# Editing a minibinder against a Fis family regulator

The starting design is a helical minibinder of 88 residues with no reliably predicted placement on its target, a Fis family transcriptional regulator from Burkholderiaceae.

Target sequence, possibly a single domain: MLLPLPVARGRALSLENHLALATVRAGHGNPDQLCRLLQVVYLAFYLREETAAGAEIDPYRRAEAALDACIRRVKHHTPCLMLDLELAAVERVVVLHDQQLAGTSKHRYAQAWERLQRFIASQQRSPIPAIATGQ

Starting binder sequence: NPLKLLKKLEKKLIKKLRKKLKKEFENGFDDEFIKEFVDELKMEMYILYKAMVDENDDDEDLIKDLDKQHDEFQDVVEKEVKEYKKKR

Predicted complex (target, then binder):
Amino acid sequence: MLLPLPVARGRALSLENHLALATVRAGHGNPDQLCRLLQVVYLAFYLREETAAGAEIDPYRRAEAALDACIRRVKHHTPCLMLDLELAAVERVVVLHDQQLAGTSKHRYAQAWERLQRFIASQQRSPIPAIATGQ
Amino acid sequence: NPLKLLKKLEKKLIKKLRKKLKKEFENGFDDEFIKEFVDELKMEMYILYKAMVDENDDDEDLIKDLDKQHDEFQDVVEKEVKEYKKKR
Repeated sequence: MLLPLPVARGRALSLENHLALATVRAGHGNPDQLCRLLQVVYLAFYLREETAAGAEIDPYRRAEAALDACIRRVKHHTPCLMLDLELAAVERVVVLHDQQLAGTSKHRYAQAWERLQRFIASQQRSPIPAIATGQ
Repeated sequence: NPLKLLKKLEKKLIKKLRKKLKKEFENGFDDEFIKEFVDELKMEMYILYKAMVDENDDDEDLIKDLDKQHDEFQDVVEKEVKEYKKKR
């Protein structure tokens, strides 16, 4: 029997994620918030099967693209600002992740974290599958 | 030069790591706090590495150099943490 993620732990994670998003939305973002948000996007992707609402891959692709675009702007010495459409894409995944945190087990969350760490150690550019162009 | 910039940023992150490890040794905090800091530091470096590879995706030789430098960074981080753990 798998123990659920403790409610207090899930709430603390959710608060940290939403605070990072709010900081970027307010124009006070720095690379630390972008790192946290990209981490959330990848964890949410690994946990996408925890909820029916989160099963589609496209929201994770859009959120990753939004964060990549913002990161490119920061690298060129522009402020850490996200466009409204980029913020909406990231917020959707943060909200999906809240649902995942409420329903996941300690074990499944730990597995998602381990997958993220293995991915970071790899030479791969994204854990999220590209859109297959069949034709 | 992207490779020189990556090396400079890696040096900054390793310096940050060393400061954190010294502070945790003095305060006696457990391995969980160190692991969380190391995981966040690795994510920060990954993002910088990814941005450089993505911006230079047509330069295969540069990408090989960036990949190699990223692997070396991972090894350095592991070595620093192991040295800290030996002192405890």

Every structure and outcome here is computed, with nothing measured in a laboratory. Each design is made from and compared with the parent, the best design so far, and edited residues always belong to the binder.

## The middle of the binder's second helix

What happens when Lys50, which has no dependable target partner, changes to Asn? Predicted affinity decreases, and the parent stays. The placement is still uncertain, so contacts cannot explain the result.

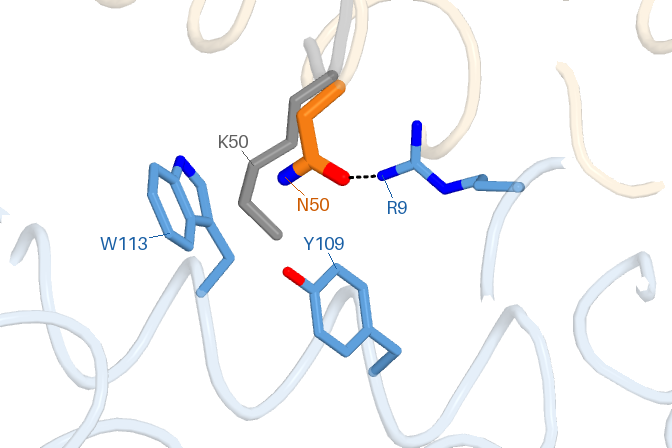
Lys50 to Asn with the old binder overlaid on the new pose, showing the old side chain in gray, the new in orange, and target Arg9, Tyr109 and Trp113 in blue. Throughout, dashed lines are the polar contacts of just the one model drawn; the text counts only contacts that most of the models share.

What about Met43 to Leu, Glu44 to Gln and Tyr46 to Gln, all at positions without known partners? This is a poorer predicted binder and is set aside. It finds no clear position either, and the edits' effects cannot be separated.

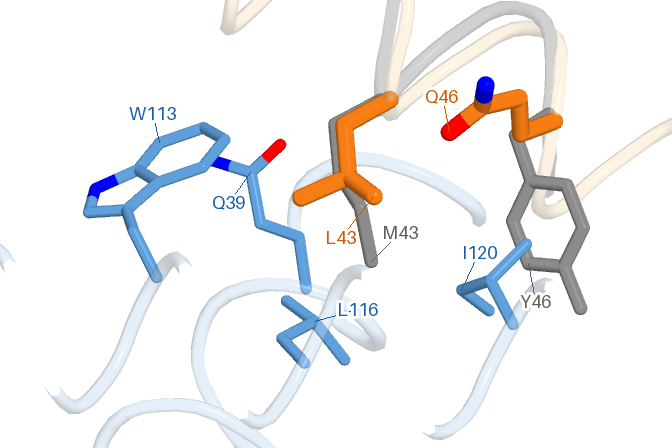
Met43 to Leu and Tyr46 to Gln, with the old binder overlaid on the new pose, near target Gln39, Trp113, Leu116 and Ile120.

How does the same unsettled parent respond to Met43 to Glu and Tyr49 to Glu? The pair is expected to hurt and is dropped. Trading largely nonpolar side chains for charges may remove useful surface, but there is no trustworthy placement to confirm that.

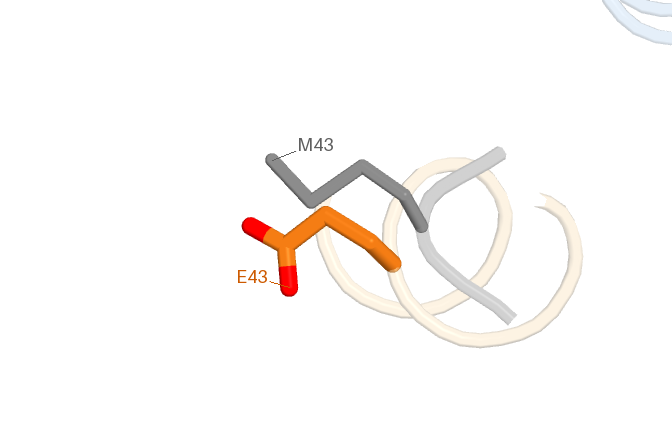
Met43 to Glu, with the old binder overlaid on the new pose and no target residue near enough to draw.

What does Asp39 to Asn do, at another position with no established contacts? Predicted affinity increases, making this the parent. The binder now has a defined position, with Asn39 against target Trp113 and Gln117. Asn resembles Asp in shape but is neutral, so it probably costs less to withdraw from water here.

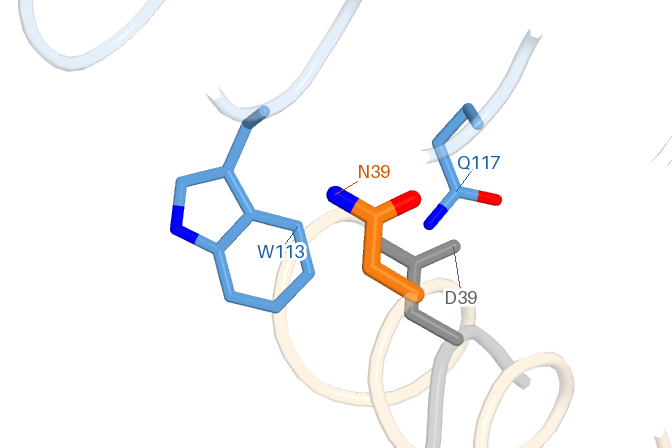
Asp39 to Asn beside target Trp113 and Gln117.

What if Asn39, resting on target Trp113 and Gln117, changes to Gly? The predicted effect is positive, and the edit is carried forward. Gly39 only grazes those residues and target Gln39. Although glycine usually destabilizes a helix, removing the side chain may let this helix sit more comfortably against the target.

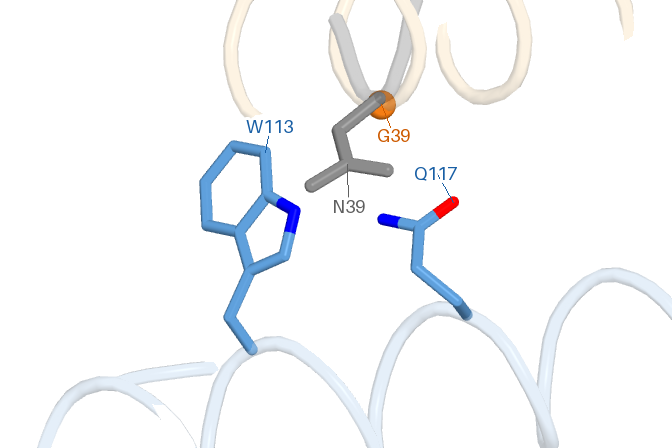
Asn39 to Gly beside target Trp113 and Gln117.

## The target's Gln123 loop and nearby helices

Binder Tyr49 lightly brushes target Gln123, so what comes of Tyr49 to Trp? The edit is computed to be favorable and joins the parent. Trp49 lies more fully against Gln123, suggesting that its broader ring covers the loop better. Binder Lys50 also gains a hydrogen bond to target Tyr42 and a salt bridge to target Glu64. Binder His70 now rests against target Ile120 but loses its hydrogen bond to that residue's backbone.

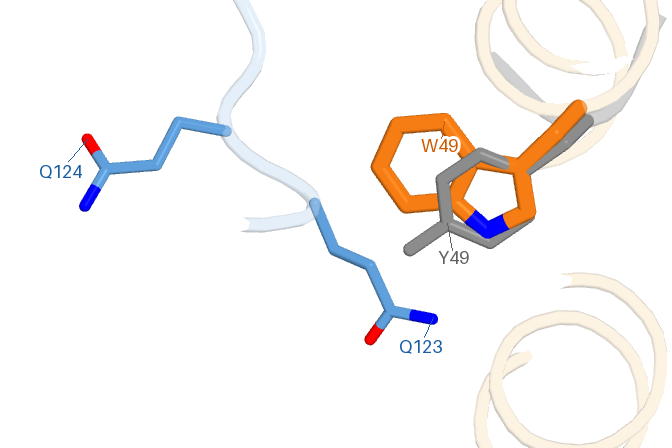
Tyr49 to Trp near target Gln123 and Gln124.

Binder Ile47 sits against target Cys35 and Leu38, while Asp71, on the binder's third helix, hydrogen bonds to target Gln123. What follows from Ile47 to Glu with Asp71 to Gly? Predicted affinity decreases sharply, and neither edit is kept.

Glu47 touches target Cys35 and Ile71 and hydrogen bonds to the Cys35 backbone, while Gly71 scarcely reaches Gln123. Other contacts shift too, with binder Asp67 leaving Gln123 and binder Glu55 bonding to target His76. A charge in a nonpolar patch is a plausible cause, but so is a glycine that gives up a hydrogen bond and may loosen its helix.

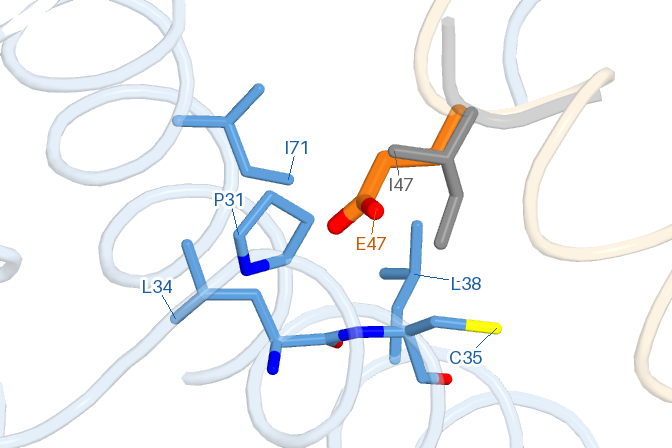
Ile47 to Glu among target Pro31, Leu34, Cys35, Leu38 and Ile71.

Late in the second helix, binder Glu55 forms a salt bridge with target Lys75. How does Glu55 to Met fare? The predicted effect is negative, so Glu55 stays. Met55 finds no lasting partner, and the bridge from binder Glu40 to target Arg36 also disappears. The loss of charge pairing probably accounts for the decline.

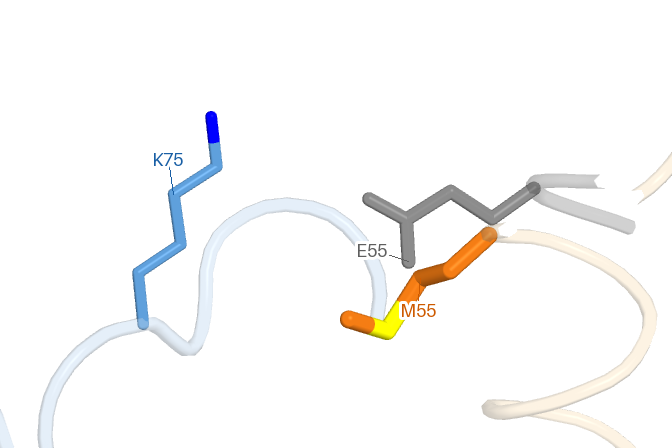
Glu55 to Met near target Lys75.

Binder Tyr46 lies against target Phe119 and Ile120 and hydrogen bonds to the target backbone at Gln124 and Arg125, whereas Asp57, in a binder loop, has no consistent partner. What do Tyr46 to Trp and Asp57 to Leu bring? Together they make a better predicted binder, which becomes the parent.

Trp46 keeps the contacts with Phe119, Ile120 and Gln124, reaches target Tyr42, and leans on Arg125 without the hydrogen bond. Leu57 just skims Arg125, which binder Trp49 now touches too. Binder His70 regains its backbone bond to target Ile120, while binder Lys50 loses its bonds to target Tyr42, Glu64 and Arg125. Broader packing may outweigh the polar losses, though neither edit can be credited alone.

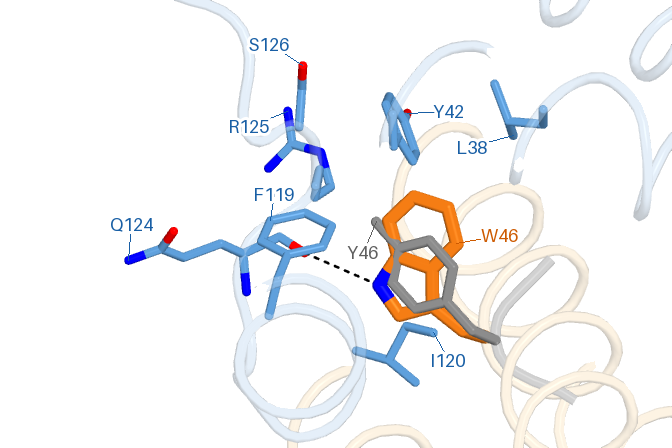
Tyr46 to Trp among target Leu38, Tyr42, Phe119, Ile120, Gln124 and Arg125.

## Around the target helix bearing Trp113 and Ile120

Glu36, on the binder's second helix, forms a salt bridge with target Arg9 and touches target Trp113, and binder Trp49 covers target Gln123 through Arg125. What is the result of Glu36 to Trp with Trp49 to Tyr? The combination is computed to be strongly unfavorable, leaving the parent in place. Trp36 meets target Tyr109 and Trp113 but cannot form the bridge, and Tyr49 reaches only Gln123. The missing charge pair and reduced loop coverage may both contribute.

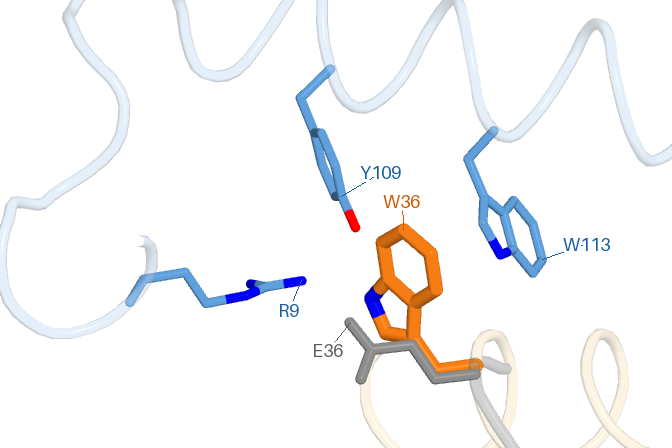
Glu36 to Trp near target Arg9, Tyr109 and Trp113.

Binder Met43 nestles among target Cys35, Leu38, Gln39, Tyr42 and Ile120. On the binder's third helix, His70 bonds to the Ile120 backbone and touches target Ala121, while Gln74 only grazes both. How do Met43 to Phe, His70 to Lys and Gln74 to Phe work together? They are expected to help, and all three pass into the parent.

Phe43 keeps the methionine's neighbors and adds target Leu116. Lys70 hydrogen bonds to the target backbone at Ile120 and Ser122, and Phe74 settles onto Ile120 and Ala121. The backbone of binder Ala51 also bonds to target Lys75. The rings may bury more nonpolar surface while lysine engages exposed carbonyls at the target helix's end, but their separate shares are unknown.

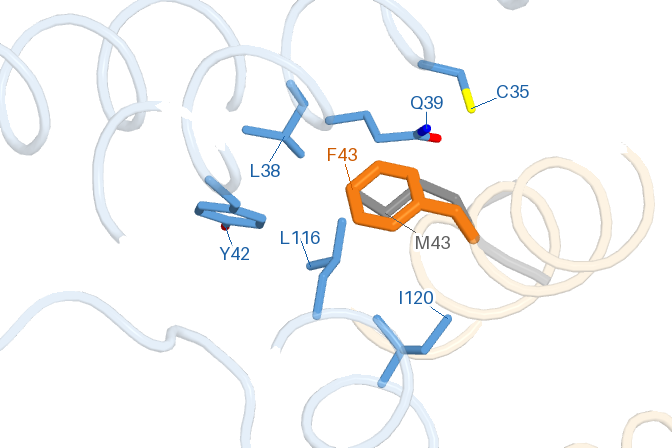
Met43 to Phe among target Cys35, Leu38, Gln39, Tyr42, Leu116 and Ile120.

## Target Arg125 and the surface around Tyr42

Binder Asp54, on the second helix, has a salt bridge to target Arg125. What does Asp54 to Glu do? Predicted affinity is about the same, and Asp54 stays. Glu54 keeps the bridge and also lies along Arg125. Binder Lys50 gains a bond to that residue's backbone, while binder Ile47 loses touch with target Ile71. Either acid seems able to supply the charge.

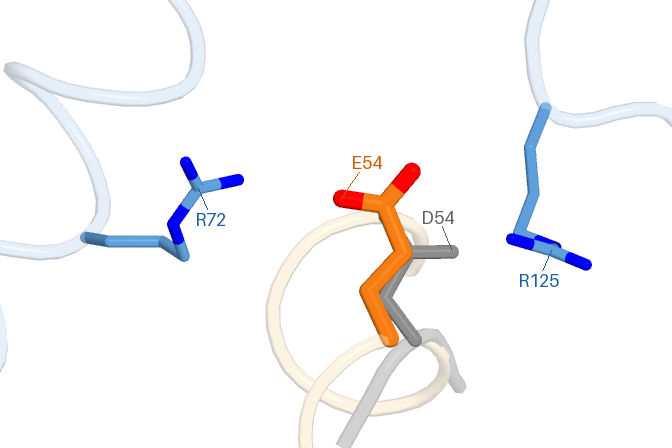
Asp54 to Glu near target Arg72 and Arg125.

What if Phe43, in the pocket that includes target Leu38, Tyr42 and Leu116, changes to Trp? The predicted effect is roughly neutral, so the parent keeps Phe. Trp43 holds the same neighbors and adds a hydrogen bond to the target's Cys35 backbone. Packing is lost between binder Ile47 and target Ile71, and between binder Lys50 and target Arg125, perhaps offsetting the gain.

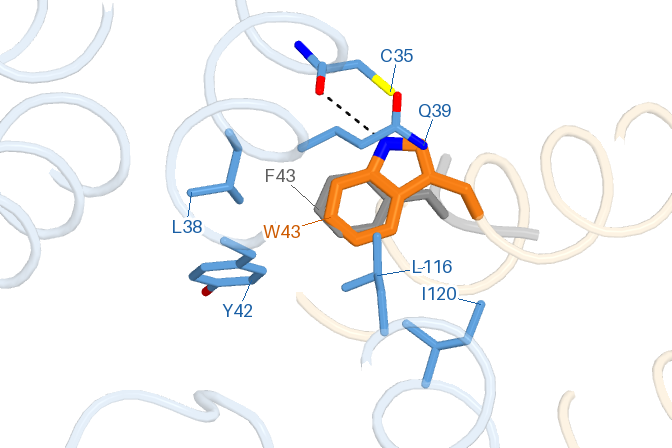
Phe43 to Trp among target Cys35, Leu38, Gln39, Tyr42, Leu116 and Ile120.

Binder Trp46 spans target Tyr42, Phe119, Ile120, Gln124 and Arg125, and binder Ala51 touches and bonds to target Lys75. Where do Trp46 to Phe and Ala51 to Val lead? The design is a comparable predicted binder and is not adopted. Phe46 retains only Tyr42, Phe119 and Ile120, and Val51 touches Lys75 without the backbone bond. Binder Lys50 may compensate by reconnecting with target Glu64 and the Arg125 backbone.

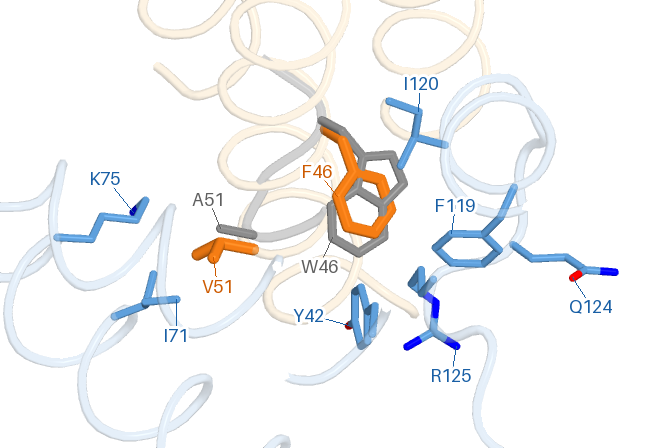
Trp46 to Phe and Ala51 to Val near target Tyr42, Ile71, Lys75, Phe119, Ile120, Gln124 and Arg125.

Binder Met52 rests on target Lys75, binder Leu57 skims target Arg125, and the third helix's Asp67 meets target Gln123. What about Met52 to Leu, Leu57 to Val and Asp67 to Asn? Predicted affinity hardly moves, and the parent stands. Each keeps its partner, although Leu52 makes lighter contact, suggesting that these positions tolerate conservative edits.

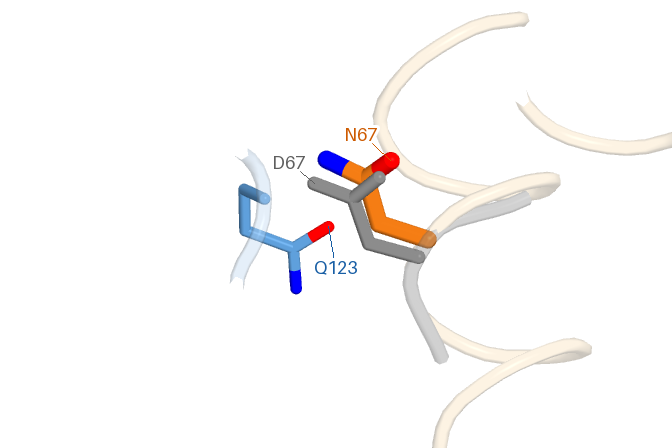
Asp67 to Asn beside target Gln123.

With Trp46 still bridging the target's Tyr42 patch and Gln124 loop, what does Trp46 to Phe do alone? It is computed to make little difference, so Trp46 remains. Phe46 again holds target Tyr42, Phe119 and Ile120 while releasing the loop. Binder Lys50 makes the same reconnections, and binder Ala51 loses its backbone bond to target Lys75 even without being edited. The smaller ring apparently suffices, and the earlier Val51 probably mattered little.

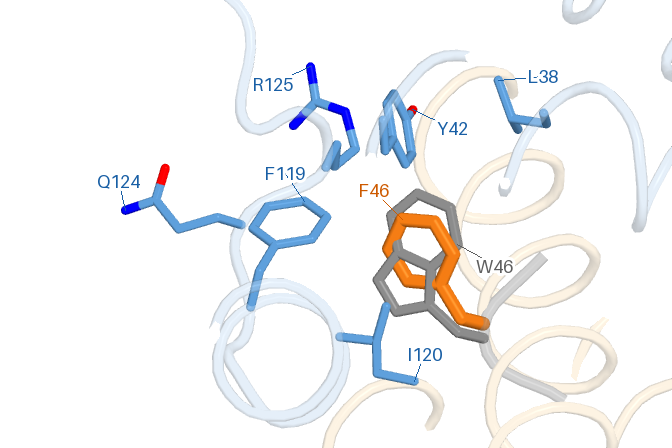
Trp46 to Phe among target Leu38, Tyr42, Phe119, Ile120, Gln124 and Arg125.

## The whole interface

The best design carries Gly39, Phe43, Trp46, Trp49, Leu57, Lys70 and Phe74. It is a far better predicted binder than the start and has a confidently modelled interface.

Its sequence: NPLKLLKKLEKKLIKKLRKKLKKEFENGFDDEFIKEFVGELKFEMWILWKAMVDENLDDEDLIKDLDKQKDEFFDVVEKEVKEYKKKR

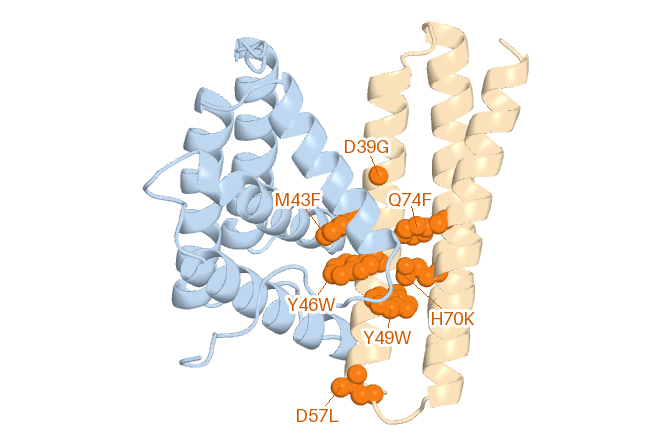
The final complex, with the target pale blue, the binder pale orange, and side chains that differ from the start as orange spheres.

What does this target want from a binder? The predictions favor a helix with a nonpolar center facing target Cys35, Leu38, Tyr42, Phe119 and Ile120. Binder positions 43 and 46 each accept Phe or Trp, with Ile47 alongside. At position 49, Trp is preferred to Tyr against the target loop, and at 39, Gly is preferred to Asn and Asn to Asp. Binder Lys70 and Phe74 cover the target helix end near Ile120, although they are tested only together with Phe43.

Around that center, the predictions favor keeping complementary charges: binder Glu36, Asp54 and Glu55 pair with target Arg9, Arg125 and Lys75, and Glu serves about equally well at 54. Binder Lys35 and Lys50 likewise pair with target Glu114 and Asp68. The predictions argue against removing the acid at binder position 55. Less certainly, because the evidence comes from combined edits, they also argue against losing the acid at 36, putting a charge at 43 or 47, or replacing Asp71 with Gly.